# Nanobody variants against a bacterial DUF2442 domain-containing protein

Target, DUF2442 domain-containing protein: MFHEIYTVSDFEVVAPYTLRIRFNDDSVKRIDFWPMLRGELYGPLRDLDFFNQVRLDADAGTLVWPNEADFDPATLHDWDSVGEAMIAMANSWPEPHRHNDASTTQTDLHEQNAIY

Starting nanobody (numbered sequentially, not by an antibody scheme): QVQLVESGGGLVQAGGSLRLSCAASGSNIRIVIFGWYRQAPGKQRELVAAIMALRLTQYADSVKGRFTISRGNAKNTVYLQMNSLSVEDTAVYYCAALAVTKNPVTGELDVGEYWGQGTQVTVSS

Predicted structure:
């Protein structure tokens, strides 16, 4: 079974917290990230100097910040359909008062790695 | 079309552990956010933990260091490992997801918020 596979091929900072992003299908999206910058992992991106340290991770095909915050490239590609709902759900969460050392490494995968 | 089914709730003594599971099903779905919420009697439903994409997590302050959210790599399944449980953790726990579905005929995307039925967790002293 095939899925549409999107990857970020390039990006440019075009305004504070705002990126113009090109994908492997030659589409371009302009995304203002400010409304998403809440919570423990995205909240630190409110510091503009920190936000501007974004880089393209060619292996993952997406944008990554120094604290390992990222976005699914399909979500970025579909931002016009998905972004508002994602922002609304994330904004419903309380702001934490400190950074949490949350693990994204899967340590409770047991017998088998996922086949994807 | 998206369905979420929780499992793993039950009765446990204080200091104990439980592991909750939630499986999402549906055709042509992509889960943007998985979340665990809980509602104790007389309280509002509150976020316990969320995982976005594969790697990004957020926790309520009250569970940090004790609970771990994780997502199965090959499956639309999310887990909540709950350790060092106390009576204050007694609640109905709900799985929730923000999901994208694709219409197989038109290709149009639909984005929705979906909830499971809840599973009771009871911590006895």

All structures and binding effects here are model predictions, so experiments might show something different.

## The surface around target Met89 and Trp93

Step 1 puts glycine in place of Ile33 in CDR1, yielding a binder predicted to grip the target less firmly than the starting design. Ile33 rests against target Met86, Met89 and Trp93, whereas glycine makes no lasting contact and the binder shifts position. New contacts elsewhere apparently cannot repay the lost hydrophobic packing. The start remains the incumbent, the design on which the next swap is made.

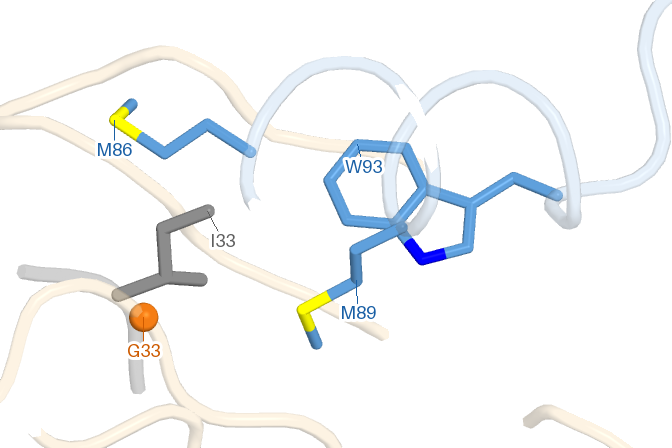
Glycine in place of Ile33 near target Met86, Met89 and Trp93, with the old side chain gray, the new residue orange and target residues blue. Throughout, dashed lines are the polar contacts of just the one model drawn; the text goes by what most predictions agree on, which may be fewer bonds.

In step 2, with tyrosine in place of Leu98 in CDR3, predicted binding is greatly reduced. Leucine fits against target Ala85, Met86 and Met89, while tyrosine keeps only Met89. The binder moves, and its Ile33 and Tyr37 lose their contacts with target Trp93. The ring is probably too bulky for this site, and the swap is dropped.

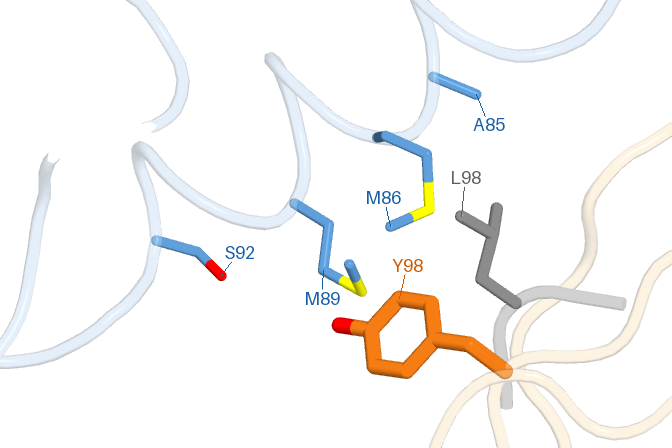
Tyrosine in place of Leu98, with target Ala85, Met86, Met89 and Ser92.

Step 3, the variant with tyrosine in place of Ala50 in CDR2, is modelled to bind less tightly than the incumbent. Either residue touches target Trp93, but with tyrosine present, binder Tyr37 loses its hydrogen bond to that tryptophan and binder Leu47 no longer lies against it. The larger side chain seems to crowd out its neighbours, so Ala50 stays.

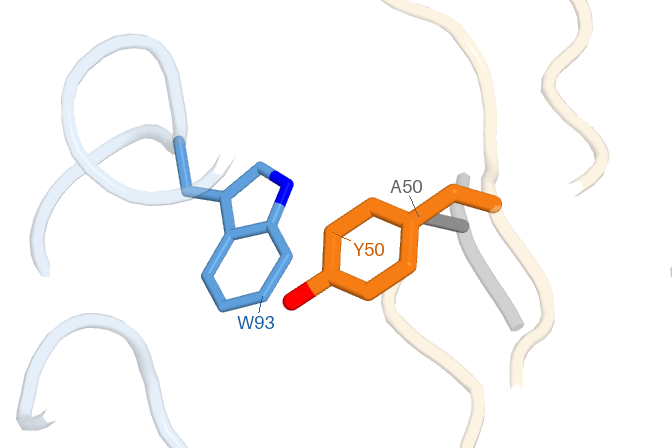
Tyrosine in place of Ala50, with target Trp93.

Step 4 combines valine in place of Ile33 with glutamate in place of Gln58 in CDR2, and is expected to leave the binder less able to bind. The shorter valine keeps target Met89 and Trp93 but misses Met86. Glu58 retains the contact with target Trp93, adding one with Gly39 and a hydrogen bond to the Glu40 backbone. Thinner packing at position 33 would agree with step 1, though a negative charge near target Glu40 could also cost something. Neither swap is kept.

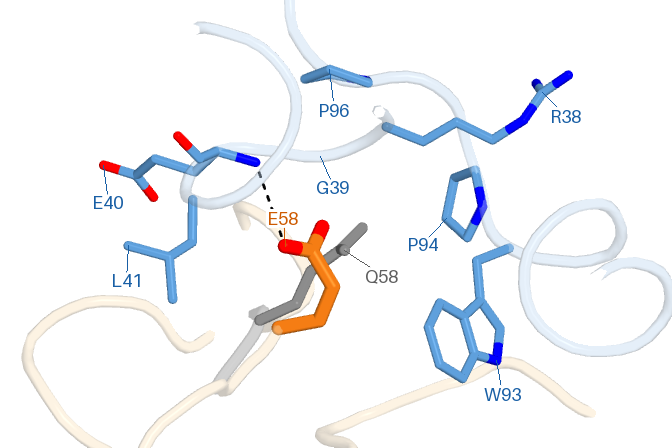
Glutamate in place of Gln58, with target residues including Gly39, Glu40, Leu41 and Trp93.

## The acidic stretch from target Asp70 to Asp78

Step 5, phenylalanine in place of Arg30 in CDR1, yields a binder with a far weaker predicted grip than the incumbent. Arginine touches target Ala74 and forms a salt bridge with Asp78. Phenylalanine reaches target His3, Asp72 and Ala74 but cannot pair with a charge. Losing the salt bridge is the likely cost, and Arg30 is retained.

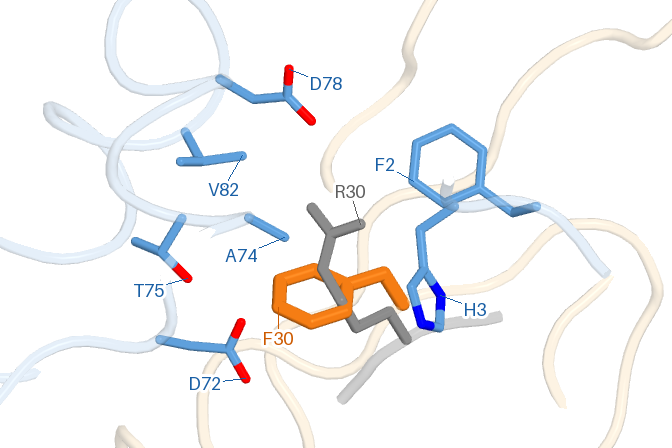
Phenylalanine in place of Arg30, with target residues including His3, Asp72, Ala74 and Asp78.

In step 6, with arginine in place of Leu54 in CDR2, binding is predicted to be enhanced. Leucine has no stable partner, whereas arginine forms a salt bridge with target Asp70. Binder Arg30, Val100 and Lys102 also come into contact with target Phe2. A positive charge plausibly suits this acidic loop better than an unengaged hydrophobic group. This variant becomes the incumbent.

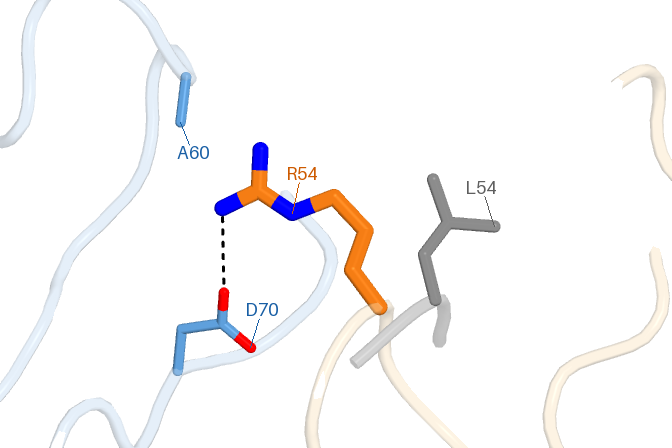
Arginine in place of Leu54, with target Ala60 and Asp70.

## The helical face from target Ser81 to Met89

Step 7, the variant with tyrosine in place of Val111 in CDR3, is computed to bind far less tightly than the incumbent. Valine sits against target Val82, while tyrosine meets Ser81 and Ala85 instead. Binder Val32 also loses target Val82, and the hydrogen bond from binder Tyr37 to target Trp93 disappears. The ring may keep the binder from settling against the helix, so Val111 stays.

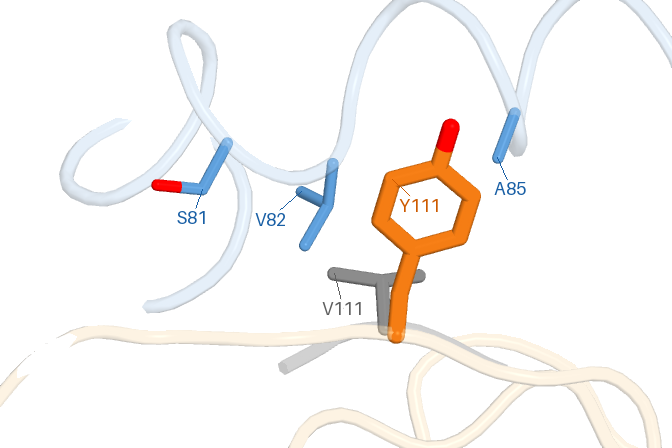
Tyrosine in place of Val111, with target Ser81, Val82 and Ala85.

Step 8 pairs isoleucine in place of Arg55 in CDR2 with methionine in place of Val111, and is expected to leave the binder much less able to bind. In the incumbent, Arg55 touches target Glu68 and Val111 touches target Val82. The variant cannot be placed reliably on the target, so there are no new contacts to interpret. Extra bulk at 111, lost charge at 55 or both could be responsible, and both swaps are dropped.

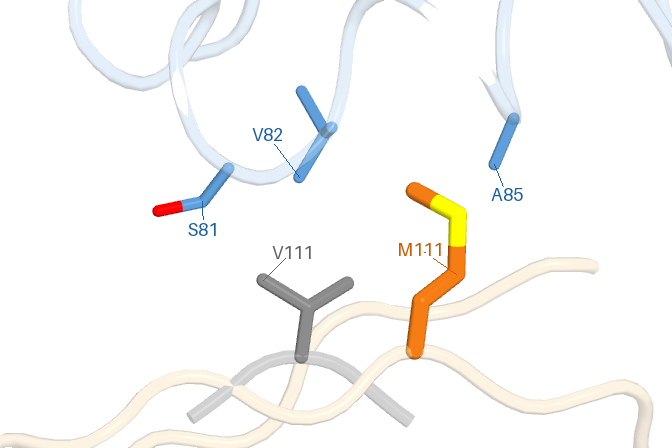
Methionine in place of Val111, with target Ser81, Val82 and Ala85.

Step 9, methionine in place of Ala50 plus phenylalanine in place of Leu98, yields a binder predicted to grip far less firmly than the incumbent. Met50 still meets target Trp93, but Phe98 gives up target Ala85 and Met86, keeping only Met89. Binder Ile33 and Tyr37 lose target Trp93, as in step 2. The resemblance suggests that a ring fits poorly at 98 even without a hydroxyl, although Met50 may share the blame. The incumbent stands.

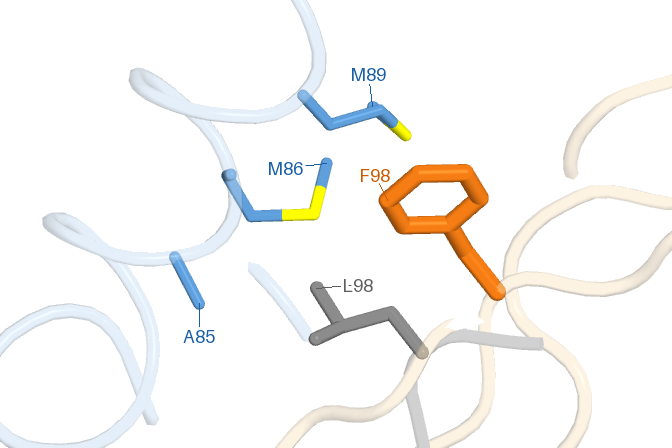
Phenylalanine in place of Leu98, with target Ala85, Met86 and Met89.

## The target's N terminus and the patch around its Ala88

In step 10, with glutamate in place of Asn28 in CDR1, predicted binding is roughly maintained. Both side chains only graze target Met1 and Phe2, which probably explains why the new charge matters little. Elsewhere, binder Met52 trades target Met36 for Tyr42. The incumbent keeps Asn28.

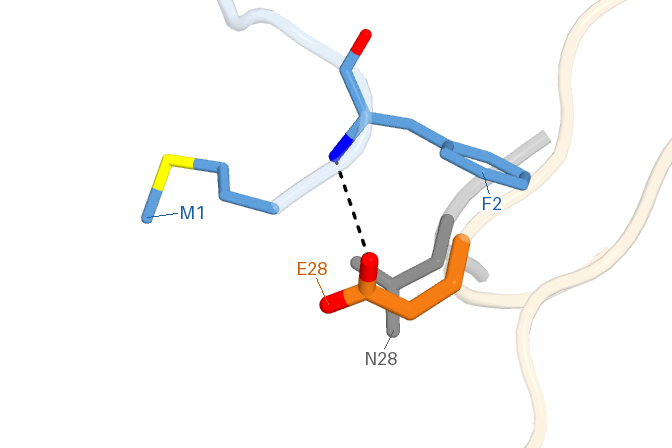
Glutamate in place of Asn28, with target Met1 and Phe2.

Step 11, the variant with isoleucine in place of Glu113 in CDR3, is modelled to bind more tightly than the incumbent. Glutamate touches only target Met89, while isoleucine covers Ala85, Ala88 and Met89, a nonpolar patch that likely prefers a hydrocarbon to a carboxylate. The binder also repositions: its Arg30 gains a salt bridge with target Asp72 but leaves Ala74, its Tyr37 gains a hydrogen bond to target Ser92, and its Val32 leaves target Val82 and Met86. Ile113 joins Arg54 in the incumbent.

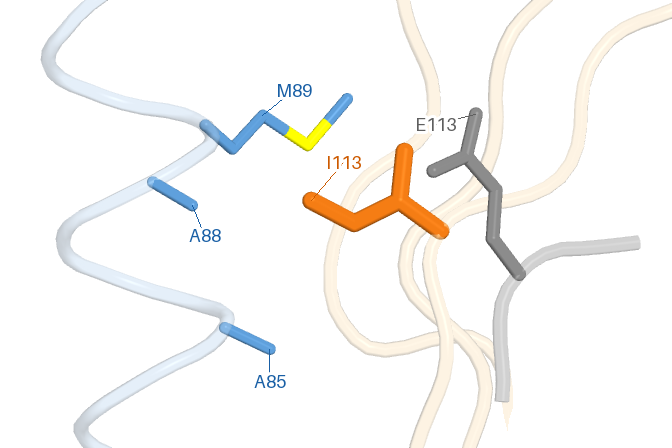
Isoleucine in place of Glu113, with target Ala85, Ala88 and Met89.

## The target loops facing CDR2 and the hydrophobic centre

Step 12 brings proline in place of Ile33 and lysine in place of Leu56 in CDR2, and is expected to leave the binder less able to bind. Leu56 lies against target Leu41, Ala69 and Asp70, while lysine forms a salt bridge with Asp70 and a hydrogen bond to the Glu68 backbone. Proline keeps the partners of Ile33, but binder Leu98 loses target Met89 and binder Arg30 loses its bridge to target Asp72. Proline's rigid backbone may distort CDR1, though the two effects cannot be separated. Neither swap is carried forward.

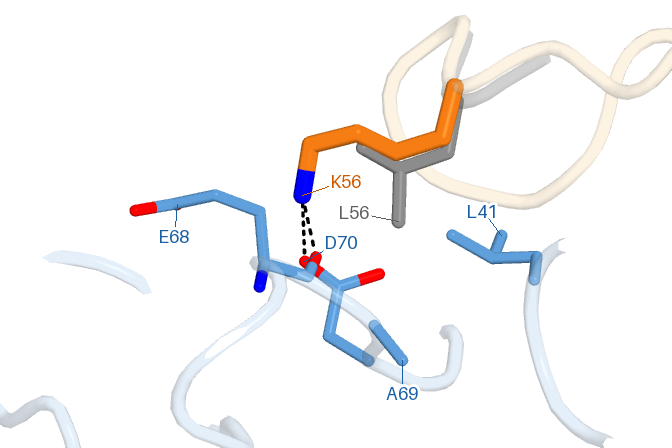
Lysine in place of Leu56, with target Leu41, Glu68, Ala69 and Asp70.

Step 13, glycine in place of Arg55 with arginine in place of Leu56, yields a binder predicted to grip more firmly than the incumbent. Arg55 has no lasting contact at this stage, and neither does glycine. Arg56 stays against target Leu41, forms salt bridges with Glu68 and Asp70, and hydrogen-bonds to the Glu68 backbone. The positive charge seems better placed at 56, and glycine may also ease the turn of the loop. Both swaps enter the incumbent, with credit going to the pair.

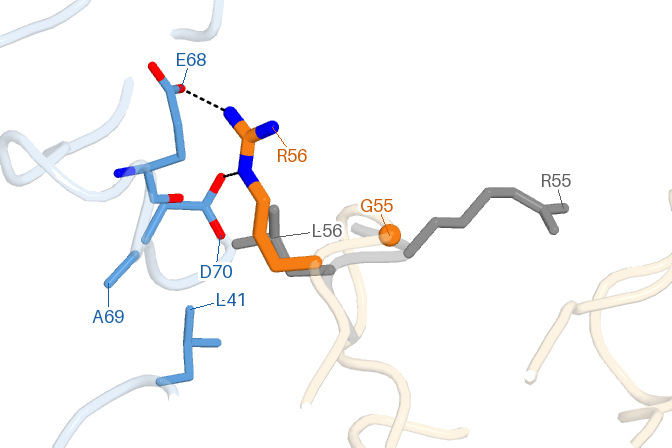
Arginine in place of Leu56 and glycine in place of Arg55, with target Leu41, Glu68, Ala69 and Asp70.

In step 14, with arginine in place of Leu98, computed binding is sharply reduced. No dependable bound arrangement emerges, so the arginine's contacts are unknown. Leucine's partners, target Ala85, Met86 and Met89, are all nonpolar, and burying a long, charged side chain among them is probably costly. Leu98 stays.

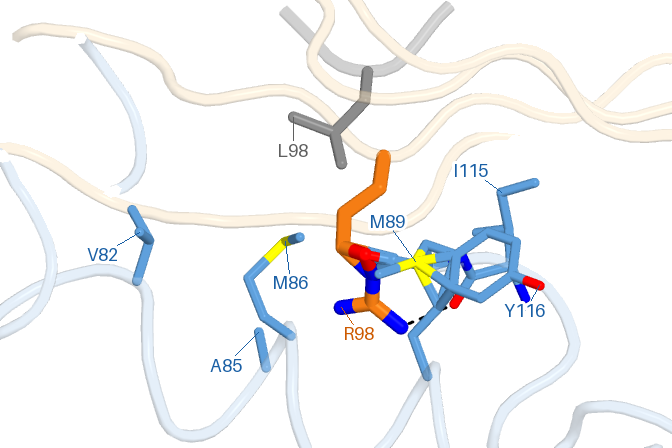
Arginine in place of Leu98, with target residues including Val82, Ala85, Met86 and Met89.

Step 15, the variant with arginine in place of Tyr59 in CDR2, is predicted to bind about as tightly as the incumbent. Either residue hydrogen-bonds to target Glu40 through its own backbone, so the side chain appears to matter little. The swap is not kept.

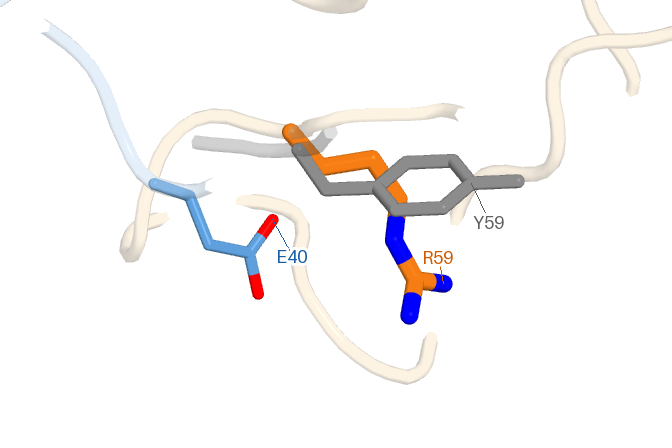
Arginine in place of Tyr59, with target Glu40.

## The interface as a whole

The top-ranked design is the step 13 variant, which differs from the start by Arg54, Gly55, Arg56 and Ile113. It is predicted to bind far better than the start, and its interface is modelled with confidence.

Its sequence: QVQLVESGGGLVQAGGSLRLSCAASGSNIRIVIFGWYRQAPGKQRELVAAIMARGRTQYADSVKGRFTISRGNAKNTVYLQMNSLSVEDTAVYYCAALAVTKNPVTGELDVGIYWGQGTQVTVSS

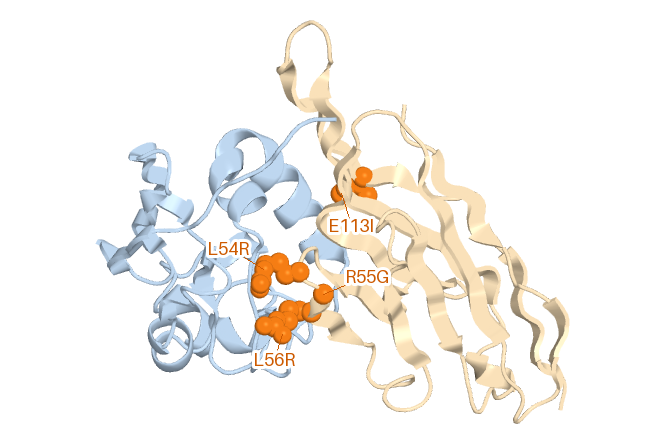
The whole final complex, with the target pale blue, the binder pale orange and side chains that differ from the start as orange spheres.

Against the target's hydrophobic face, from Val82 to Trp93, the predictions favor branched aliphatic side chains: binder Ile33, Leu98, Val111 and Ile113. They also favor a small residue at binder position 50, which appears to leave room for framework Tyr37 and Leu47 to reach target Trp93.

Against the acidic stretch, they favor arginines that can form salt bridges: binder Arg30 with target Asp72 and Asp78, binder Arg54 with target Asp70, and binder Arg56, alongside Gly55, with target Glu68 and Asp70. Binder positions 28 and 59 each tolerate the swap tried there.

The predictions argue against aromatic rings at binder positions 30, 50, 98 and 111, arginine at 98, and removing the side chain at 33. Valine and proline at 33, like methionine at 50 or 111, are also suspect, though they appear only in paired swaps.